The target was a UspA domain-containing protein from the Terrabacteria group.

Target sequence: MFKNILLPYDFENDFSAIPDYLEKVTDEDSVVVIYHVVTENDLAISVKYYNKHKEDIIREKEKKLTPFLRELEKRDIQYKIDVDFGHIKDTILEKITSGDINNGEFDLVIMSNHRVDLNIKHVLGDVTHKIAKRSSVPVLIVK

Starting minibinder sequence: DDDDVNENVVVIYFDPDHPNMRKRLERRLKIAERKVEKYAGDPGSRKYIIFKHGVMLAKPLIAKL

In silico complex, binder last:
């Protein structure tokens, strides 16, 4: 069973199938790190036009995760939420390399690829594809 | 090209509706098992750990098919 799982999360993809996959690869000692990266552009817009601070943005993203967190809780899946700011690809790759501050190295990365056109062989978005090619940790990419 | 199994990475694309999914996973499992045996002399090594985790990932996915 995997013990420290990185789940890069974005709100434009469908993650409804992910809790079932997590249930199959985790146990009671496992922690899923739900990892969301806010782009520098979105940060700049939030600060300049909406008078938000990083803490406000983080709270909003955590609140948006509530339906997904309920699905993990139904399955007794332990999790933590981590929100960073930066370039999505580079920030995720750095997270994979650095590990979680509290839980150490990741042993699995799970990514959703559900937003993409089903009729094209392009099975990865630009970010997912680049992470898959460069990850030092096994990557599971699900539909 | 979606079966890019090299010495530095393990990537599994899982689509349960794909007609060849079992065959693809079984091939990846076989490769990962051979790599685990190859690196078994150094079980603390990064390569051993990565391919050991590849085996741990592939087996439950095959069982779901």
């Amino acid at each position: 069973m995997f013990k420290n799982i990185l789940l890069p999360y974005d709100f434009e993809n469908d993650f409804s199938a992910i809790p079932d996959y997590l249930e199959k690869v985790t146990d009671e000692d496992s922690v899923v790190v739900i990892y969301h990266v806010v782009t520098e552009n979105d940060l700049a817009i939030s600060v300049k036009y909406y008078n938000k601070h990083k803490e406000d943005i983080i709270r909003e993203k955590e609140k948006k995760l509530t339906p997904f967190l309920r699905e993990l809780e139904k399955r007794d899946i332990q999790y933590k939420i981590d929100v960073d700011f930066g370039h999505i690809k580079d920030t995720i790759l750095e997270k994979i390399t650095s590990g979680d501050i509290n839980n150490g190295e990741f042993d699995l990365v799970i990514m959703s690829n559900h937003r993409v056109d089903l009729n094209i062989k392009h099975v990865l978005g630009d970010v997912t594809h680049k992470i898959a090619k460069r990850s030092s940790v096994p990557v599971l990419i699900v539909k | 090209d979606d079966d890019d199994v090299n010495e530095n990475v393990v990537v599994i694309y899982f689509d349960p509706d794909h007609p060849n999914m079992r065959k693809r996973l079984e091939r990846r499992l076989k490769i990962a098992e051979r790599k685990v045996e190859k690196y078994a002399g150094d079980p603390g090594s990064r390569k051993y750990i990565i391919f050991k985790h590849g085996v741990m990932l592939a087996k439950p996915l095959i069982a779901k098919l």

Every structure and binding outcome here came from a computer prediction, and none was measured at the bench.

## Design 1: H53R

We began with H53R, in the binder's second helix, and predicted affinity rose sharply. His53 had rested against the target's Phe2 and Asp107. Arginine kept both, reached Pro138 and formed a hydrogen bond to the backbone of Ser136. Its length and hydrogen-bonding tip probably suited these target loops, though the whole binder also shifted, rearranging contacts elsewhere. This design became the parent, the best so far and the basis for further replacements.

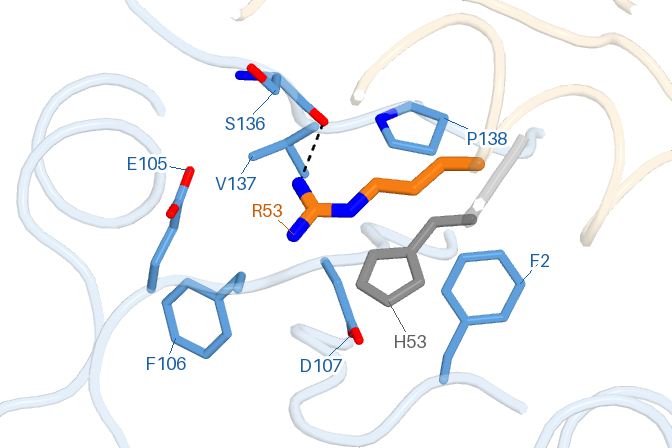
H53R, with the old side chain in gray, the new one in orange, and target residues including Phe2, Asp107, Ser136 and Pro138 in blue. Each close-up shows one of several predicted models, with close polar atoms joined by dashes; the text goes by what most predictions agree on, which may be fewer bonds.

## Design 2: V5D

V5D, in a binder loop, was predicted to weaken binding. Valine had leaned on the target's Ala132, whereas aspartate found no lasting partner. An alanine methyl group offers little to a charged side chain, so losing a small hydrophobic contact was a plausible cause. We kept Val5.

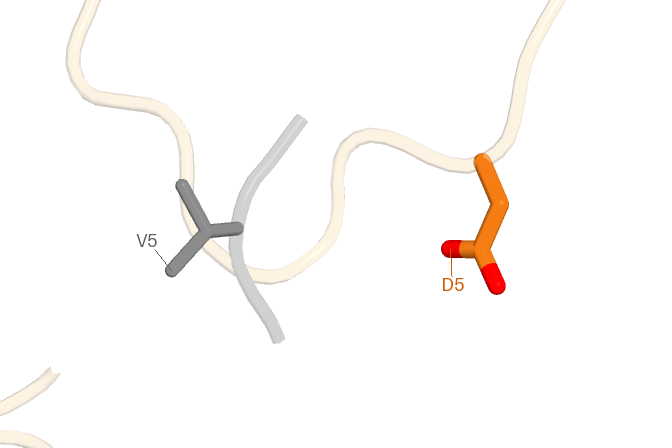
V5D, with the old binder overlaid on the new pose and no target residue near enough to draw.

## Design 3: N6Y

One step along the loop, N6Y made predicted affinity fall steeply. Asn6 had only grazed the target's Ala132, and tyrosine settled against it. Meanwhile, the binder's Glu7, Val10 and Val11 lost contacts with the target's Thr128, Ala132 and Ile141, respectively, although Val10 gained Pro138. The bulky ring may have displaced its neighbours, and it was not kept.

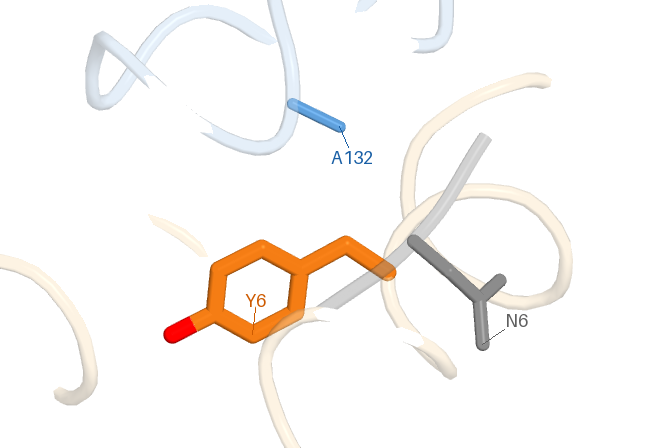
N6Y beside the target's Ala132.

## Design 4: R46H

Back in the second helix, R46H was predicted to diminish binding. In the parent, Arg46 hydrogen-bonded to the backbone of the target's Ala132 and Lys133 and lay against Lys133 and Ser135. Histidine held none of these contacts, probably because it was too short to reach the end of that target helix. Arginine stayed.

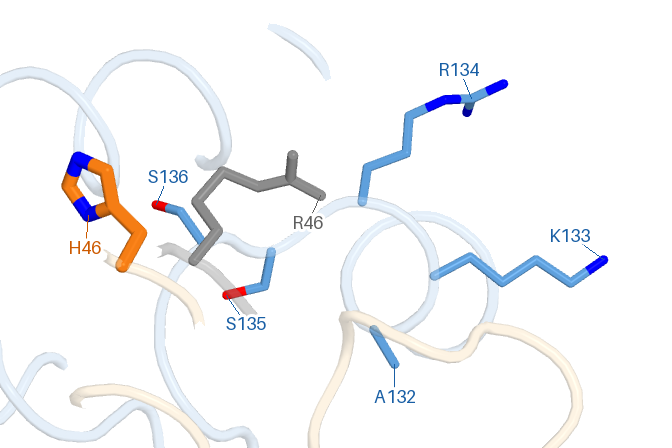
R46H with the target segment from Ala132 to Ser136.

## Design 5: N6G

Predicted affinity fell with the loop replacement N6G. Glycine gave up asparagine's faint touch on the target's Ala132, and nearby binder residues let go of the target's Thr128. So faint a touch seemed an incomplete explanation, and glycine may also have loosened the loop. The parent retained Asn6.

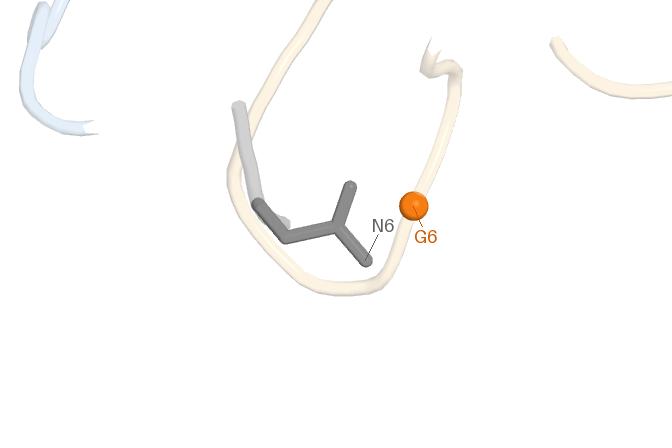
N6G, with the old binder superimposed on the new pose and no target residue within drawing range.

## Design 6: R53E

R53E was predicted to weaken binding greatly. Of arginine's target partners, glutamate kept only Pro138, losing Phe2, Asp107 and the hydrogen bond to Ser136. It could not donate that bond, and its negative charge was probably unwelcome near Asp107. The binder shifted, and new hydrogen bonds from its Asp4 and Asn6 apparently did not compensate. We stayed with Arg53.

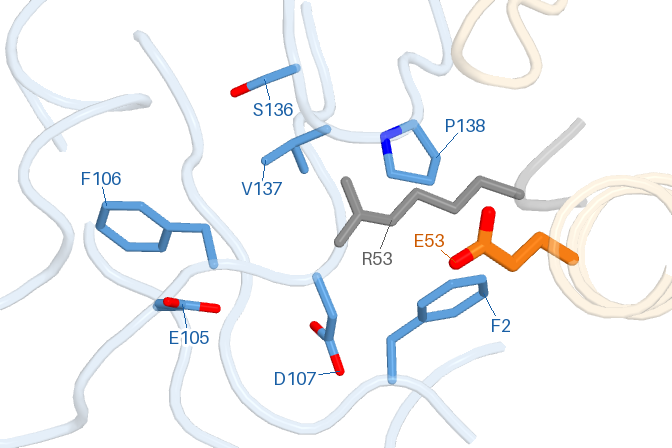
R53E among target residues including Phe2, Asp107, Ser136 and Pro138.

## Design 7: V5K

With V5K, predicted affinity fell. Lysine, like aspartate before it, lost the contact that this loop position had made with the target's Ala132. Since opposite charges both fared worse, the likelier need here was a compact nonpolar side chain, and valine remained.

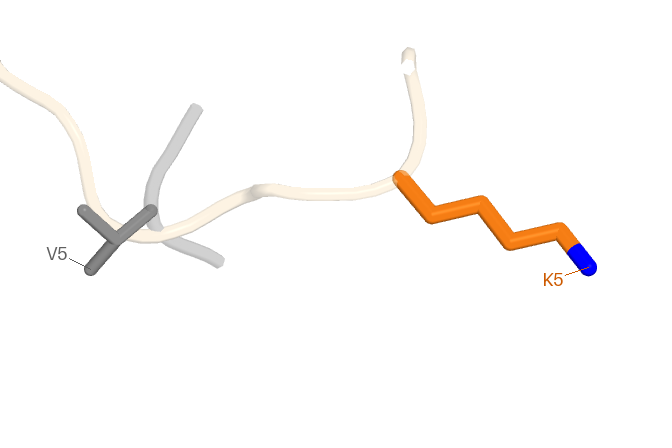
V5K, with the old binder laid over the new pose and no target residue close enough to show.

## Design 8: I50Y

I50Y, in the second helix, was predicted to strengthen binding. Isoleucine and tyrosine touched the same target residues, Ser136, Val137 and Pro138, so the partners alone did not explain the gain. A broad aromatic ring may have covered this loop better, since such rings often sit well against proline. The binder's Val10 and Val11 also moved onto the target's Pro138 and Ala132. This became the parent, carrying H53R and I50Y.

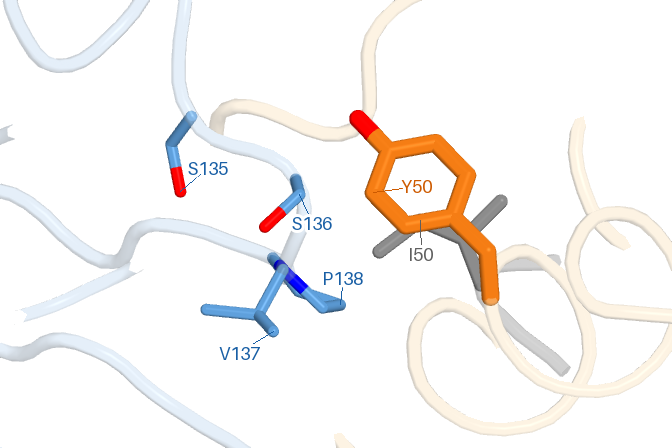
I50Y against the target's Ser135 to Pro138, with the old binder overlaid on the new pose.

## Design 9: K64M

Near the end of the second helix, K64M left predicted affinity about the same. Lysine had just brushed the target's Lys24, while methionine lay against both Tyr21 and Lys24. Elsewhere, the binder's Tyr13 gained a hydrogen bond to the target's His129, and the binder's Phe14 lost its backbone bond to Lys143. These changes may have cancelled out, and we kept Lys64.

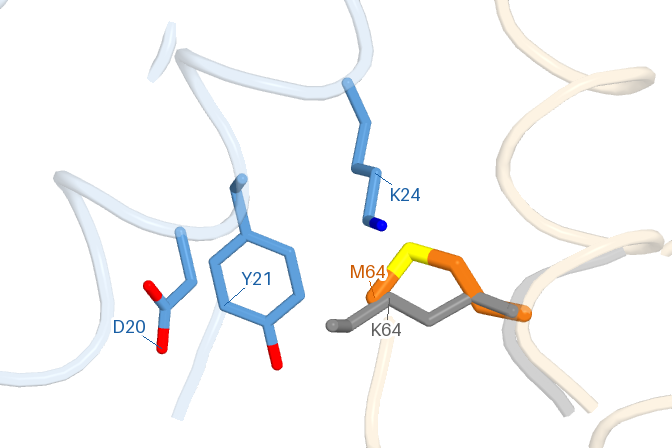
K64M near the target's Asp20, Tyr21 and Lys24.

## Design 10: I12M

In the binder's first strand, I12M lowered predicted affinity. The backbone hydrogen bonds to the target's Val139 and Ile141 survived, but the side-chain contact with Leu140 disappeared. Branched isoleucine favors strands and probably fitted that leucine better than flexible methionine did. The parent was unchanged.

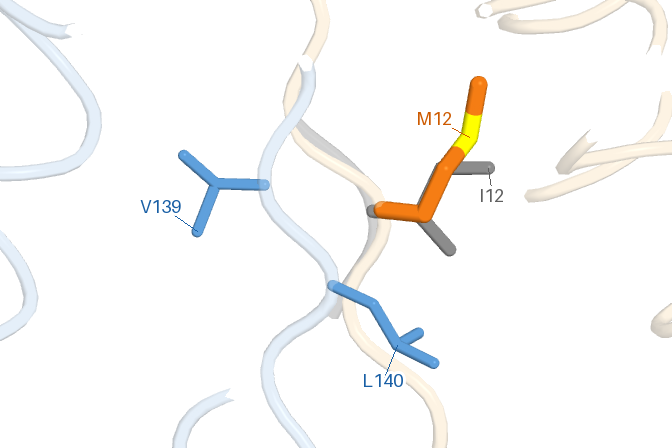
I12M alongside the target's Val139 and Leu140.

## Design 11: D42N

D42N made no appreciable difference to predicted binding. Neither aspartate nor asparagine at this binder loop position engaged the target consistently, so the charge seemed to matter little. The replacement was not carried forward.

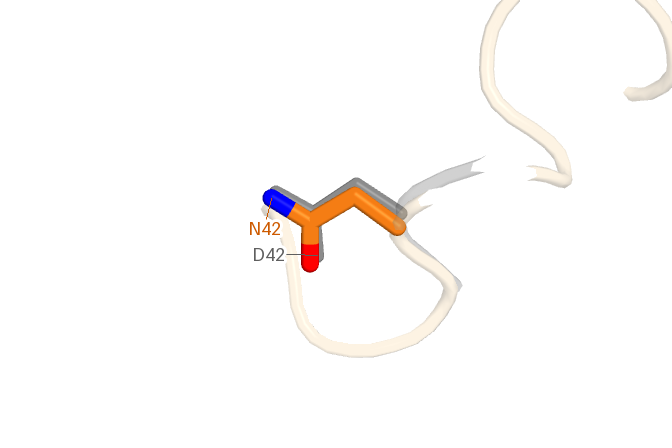
D42N, with no target residue near enough to appear.

## Design 12: P60I

P60I, in the second helix, was predicted to boost binding. Proline had only skimmed the target's Lys24 and Val25, whereas isoleucine nestled against Met1 and Phe2. That hydrophobic contact, perhaps helped by removing a proline from a helix, apparently outweighed the loss of contacts from the binder's Phe14 and Asp15 to the target's Lys143. P60I joined H53R and I50Y in the parent.

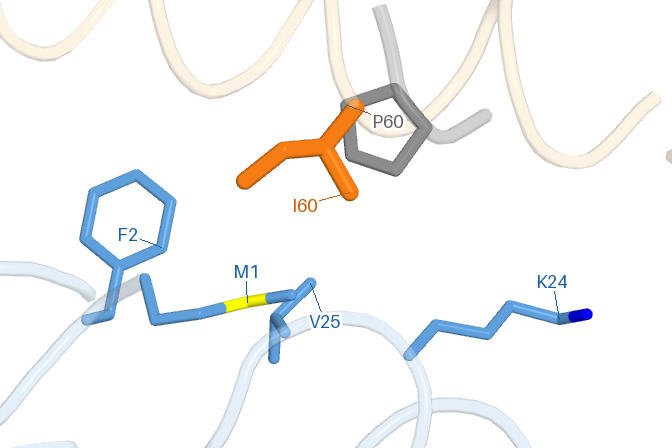
P60I with the target's Met1, Phe2, Lys24 and Val25.

## Design 13: F14L

Predicted affinity dropped with F14L, in the first strand. Leucine preserved the contact with the target's Tyr21 and the backbone bond to Ile141, and it added Leu140, Val142 and a backbone bond to Lys143. The binder's second helix gained contacts too, so the contacts did not explain the result. Perhaps an aromatic ring suited Tyr21 better. We kept Phe14.

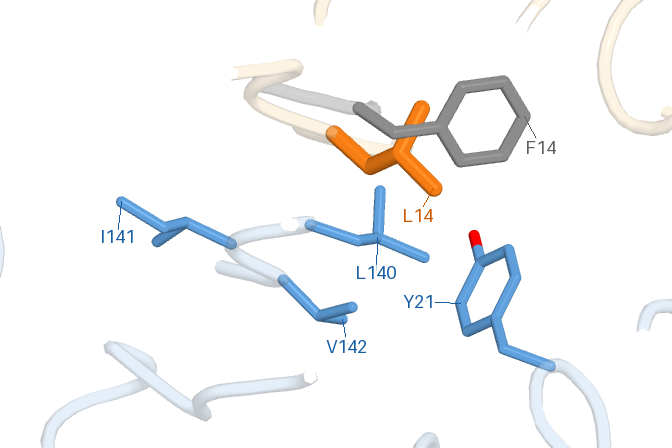
F14L beside the target's Tyr21, Leu140, Ile141 and Val142.

## Design 14: M56K

With M56K, in the second helix, predicted affinity held roughly steady. Methionine had touched the target's Met1 and Phe2. Lysine stayed against Phe2 and hydrogen-bonded to the backbone of Met1, its long carbon chain probably standing in for methionine's. The parent remained as it was.

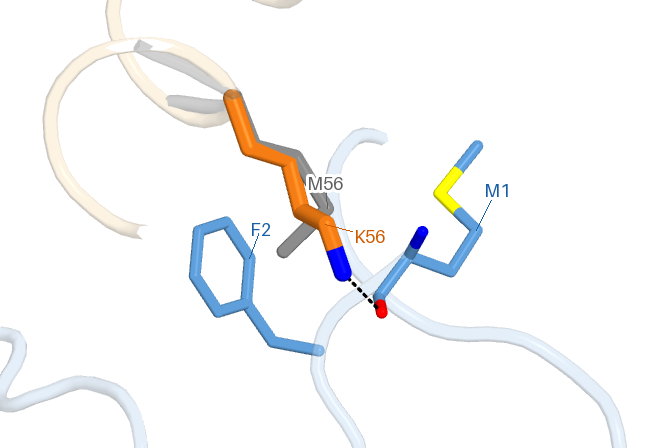
M56K next to the target's Met1 and Phe2.

## Design 15: M56I

At the same position, M56I was predicted to leave binding essentially unchanged. Isoleucine lost the target's Met1 but held on to Phe2. All three side chains tried here reached Phe2, which may have been all this position needed. Met56 stayed.

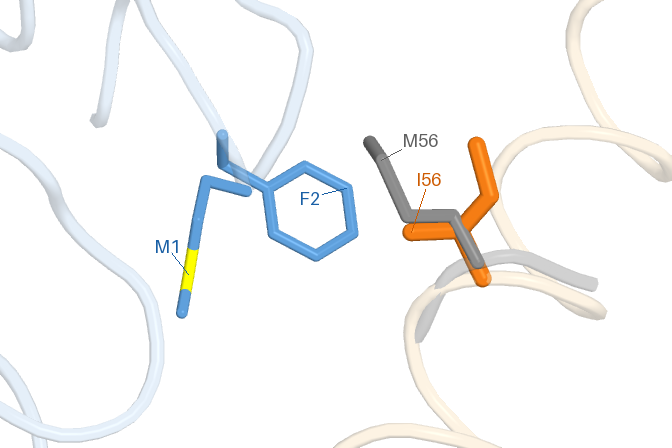
M56I with the target's Met1 and Phe2.

## Design 16: V10F

V10F, in the first strand, was predicted to diminish binding. Phenylalanine preserved the backbone bond to the target's Val139 but lost valine's contact with Pro138, although the binder's Val11 picked up Val139. The ring was probably too large for the space beside the proline, and it was not adopted.

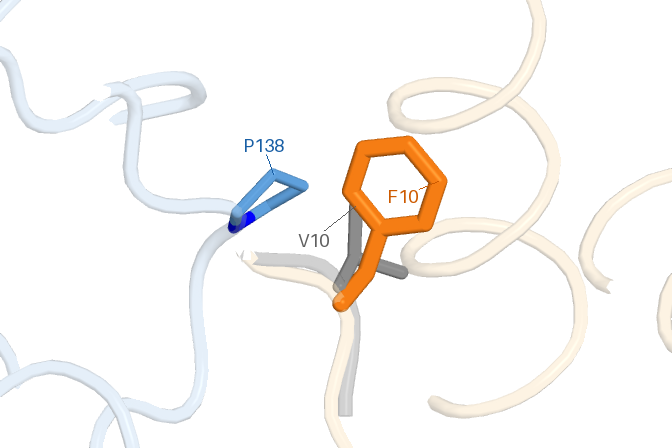
V10F near the target's Pro138.

## What the predictions favored

The best overall was design 12, which combined H53R, I50Y and P60I. It had a confidently modelled interface and was predicted to bind far more strongly than the starting minibinder.

Final sequence: DDDDVNENVVVIYFDPDHPNMRKRLERRLKIAERKVEKYAGDPGSRKYIYFKRGVMLAKILIAKL

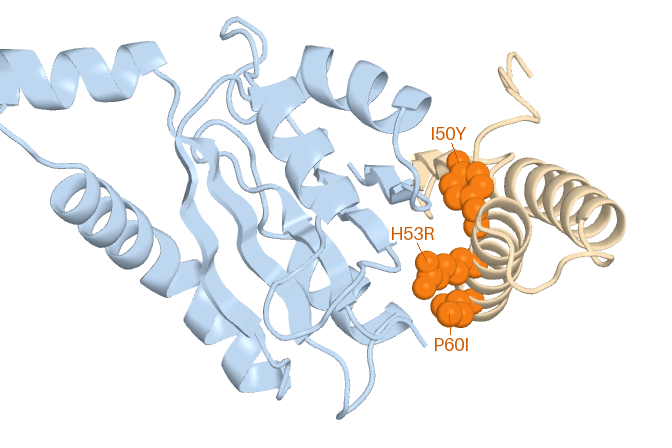
The whole final complex, with the target in pale blue, the binder in pale orange, and the side chains changed by H53R, I50Y and P60I as orange spheres.

The predictions favored a binder that held this target with a strand and a helix. The strand paired its backbone with the target's Val139 and Ile141. It did best with a compact Val10 against the target's Pro138, a branched Ile12 against Leu140 and an aromatic Phe14 against Tyr21.

On the helix, the predictions preferred an aromatic Tyr50 over the target loop from Ser136 to Pro138, and a long, positive Arg53 beside the target's Phe2, Asp107 and Pro138. The binder's hydrophobic Ile60 covered the target's Met1 and Phe2, while its Leu57 and Leu61, which were never varied, met the target's Leu140. Binder positions 42, 56 and 64 tolerated the replacements tried.

The changes to avoid in the binder were, above all, a negative charge at position 53 and a bulky ring at position 6. The predictions also disfavored either charge at 5, glycine at 6, phenylalanine at 10, methionine at 12, leucine at 14 and histidine at 46. Extra contacts alone did not reliably raise predicted affinity, and the match of each side chain to its patch of target seemed to matter more.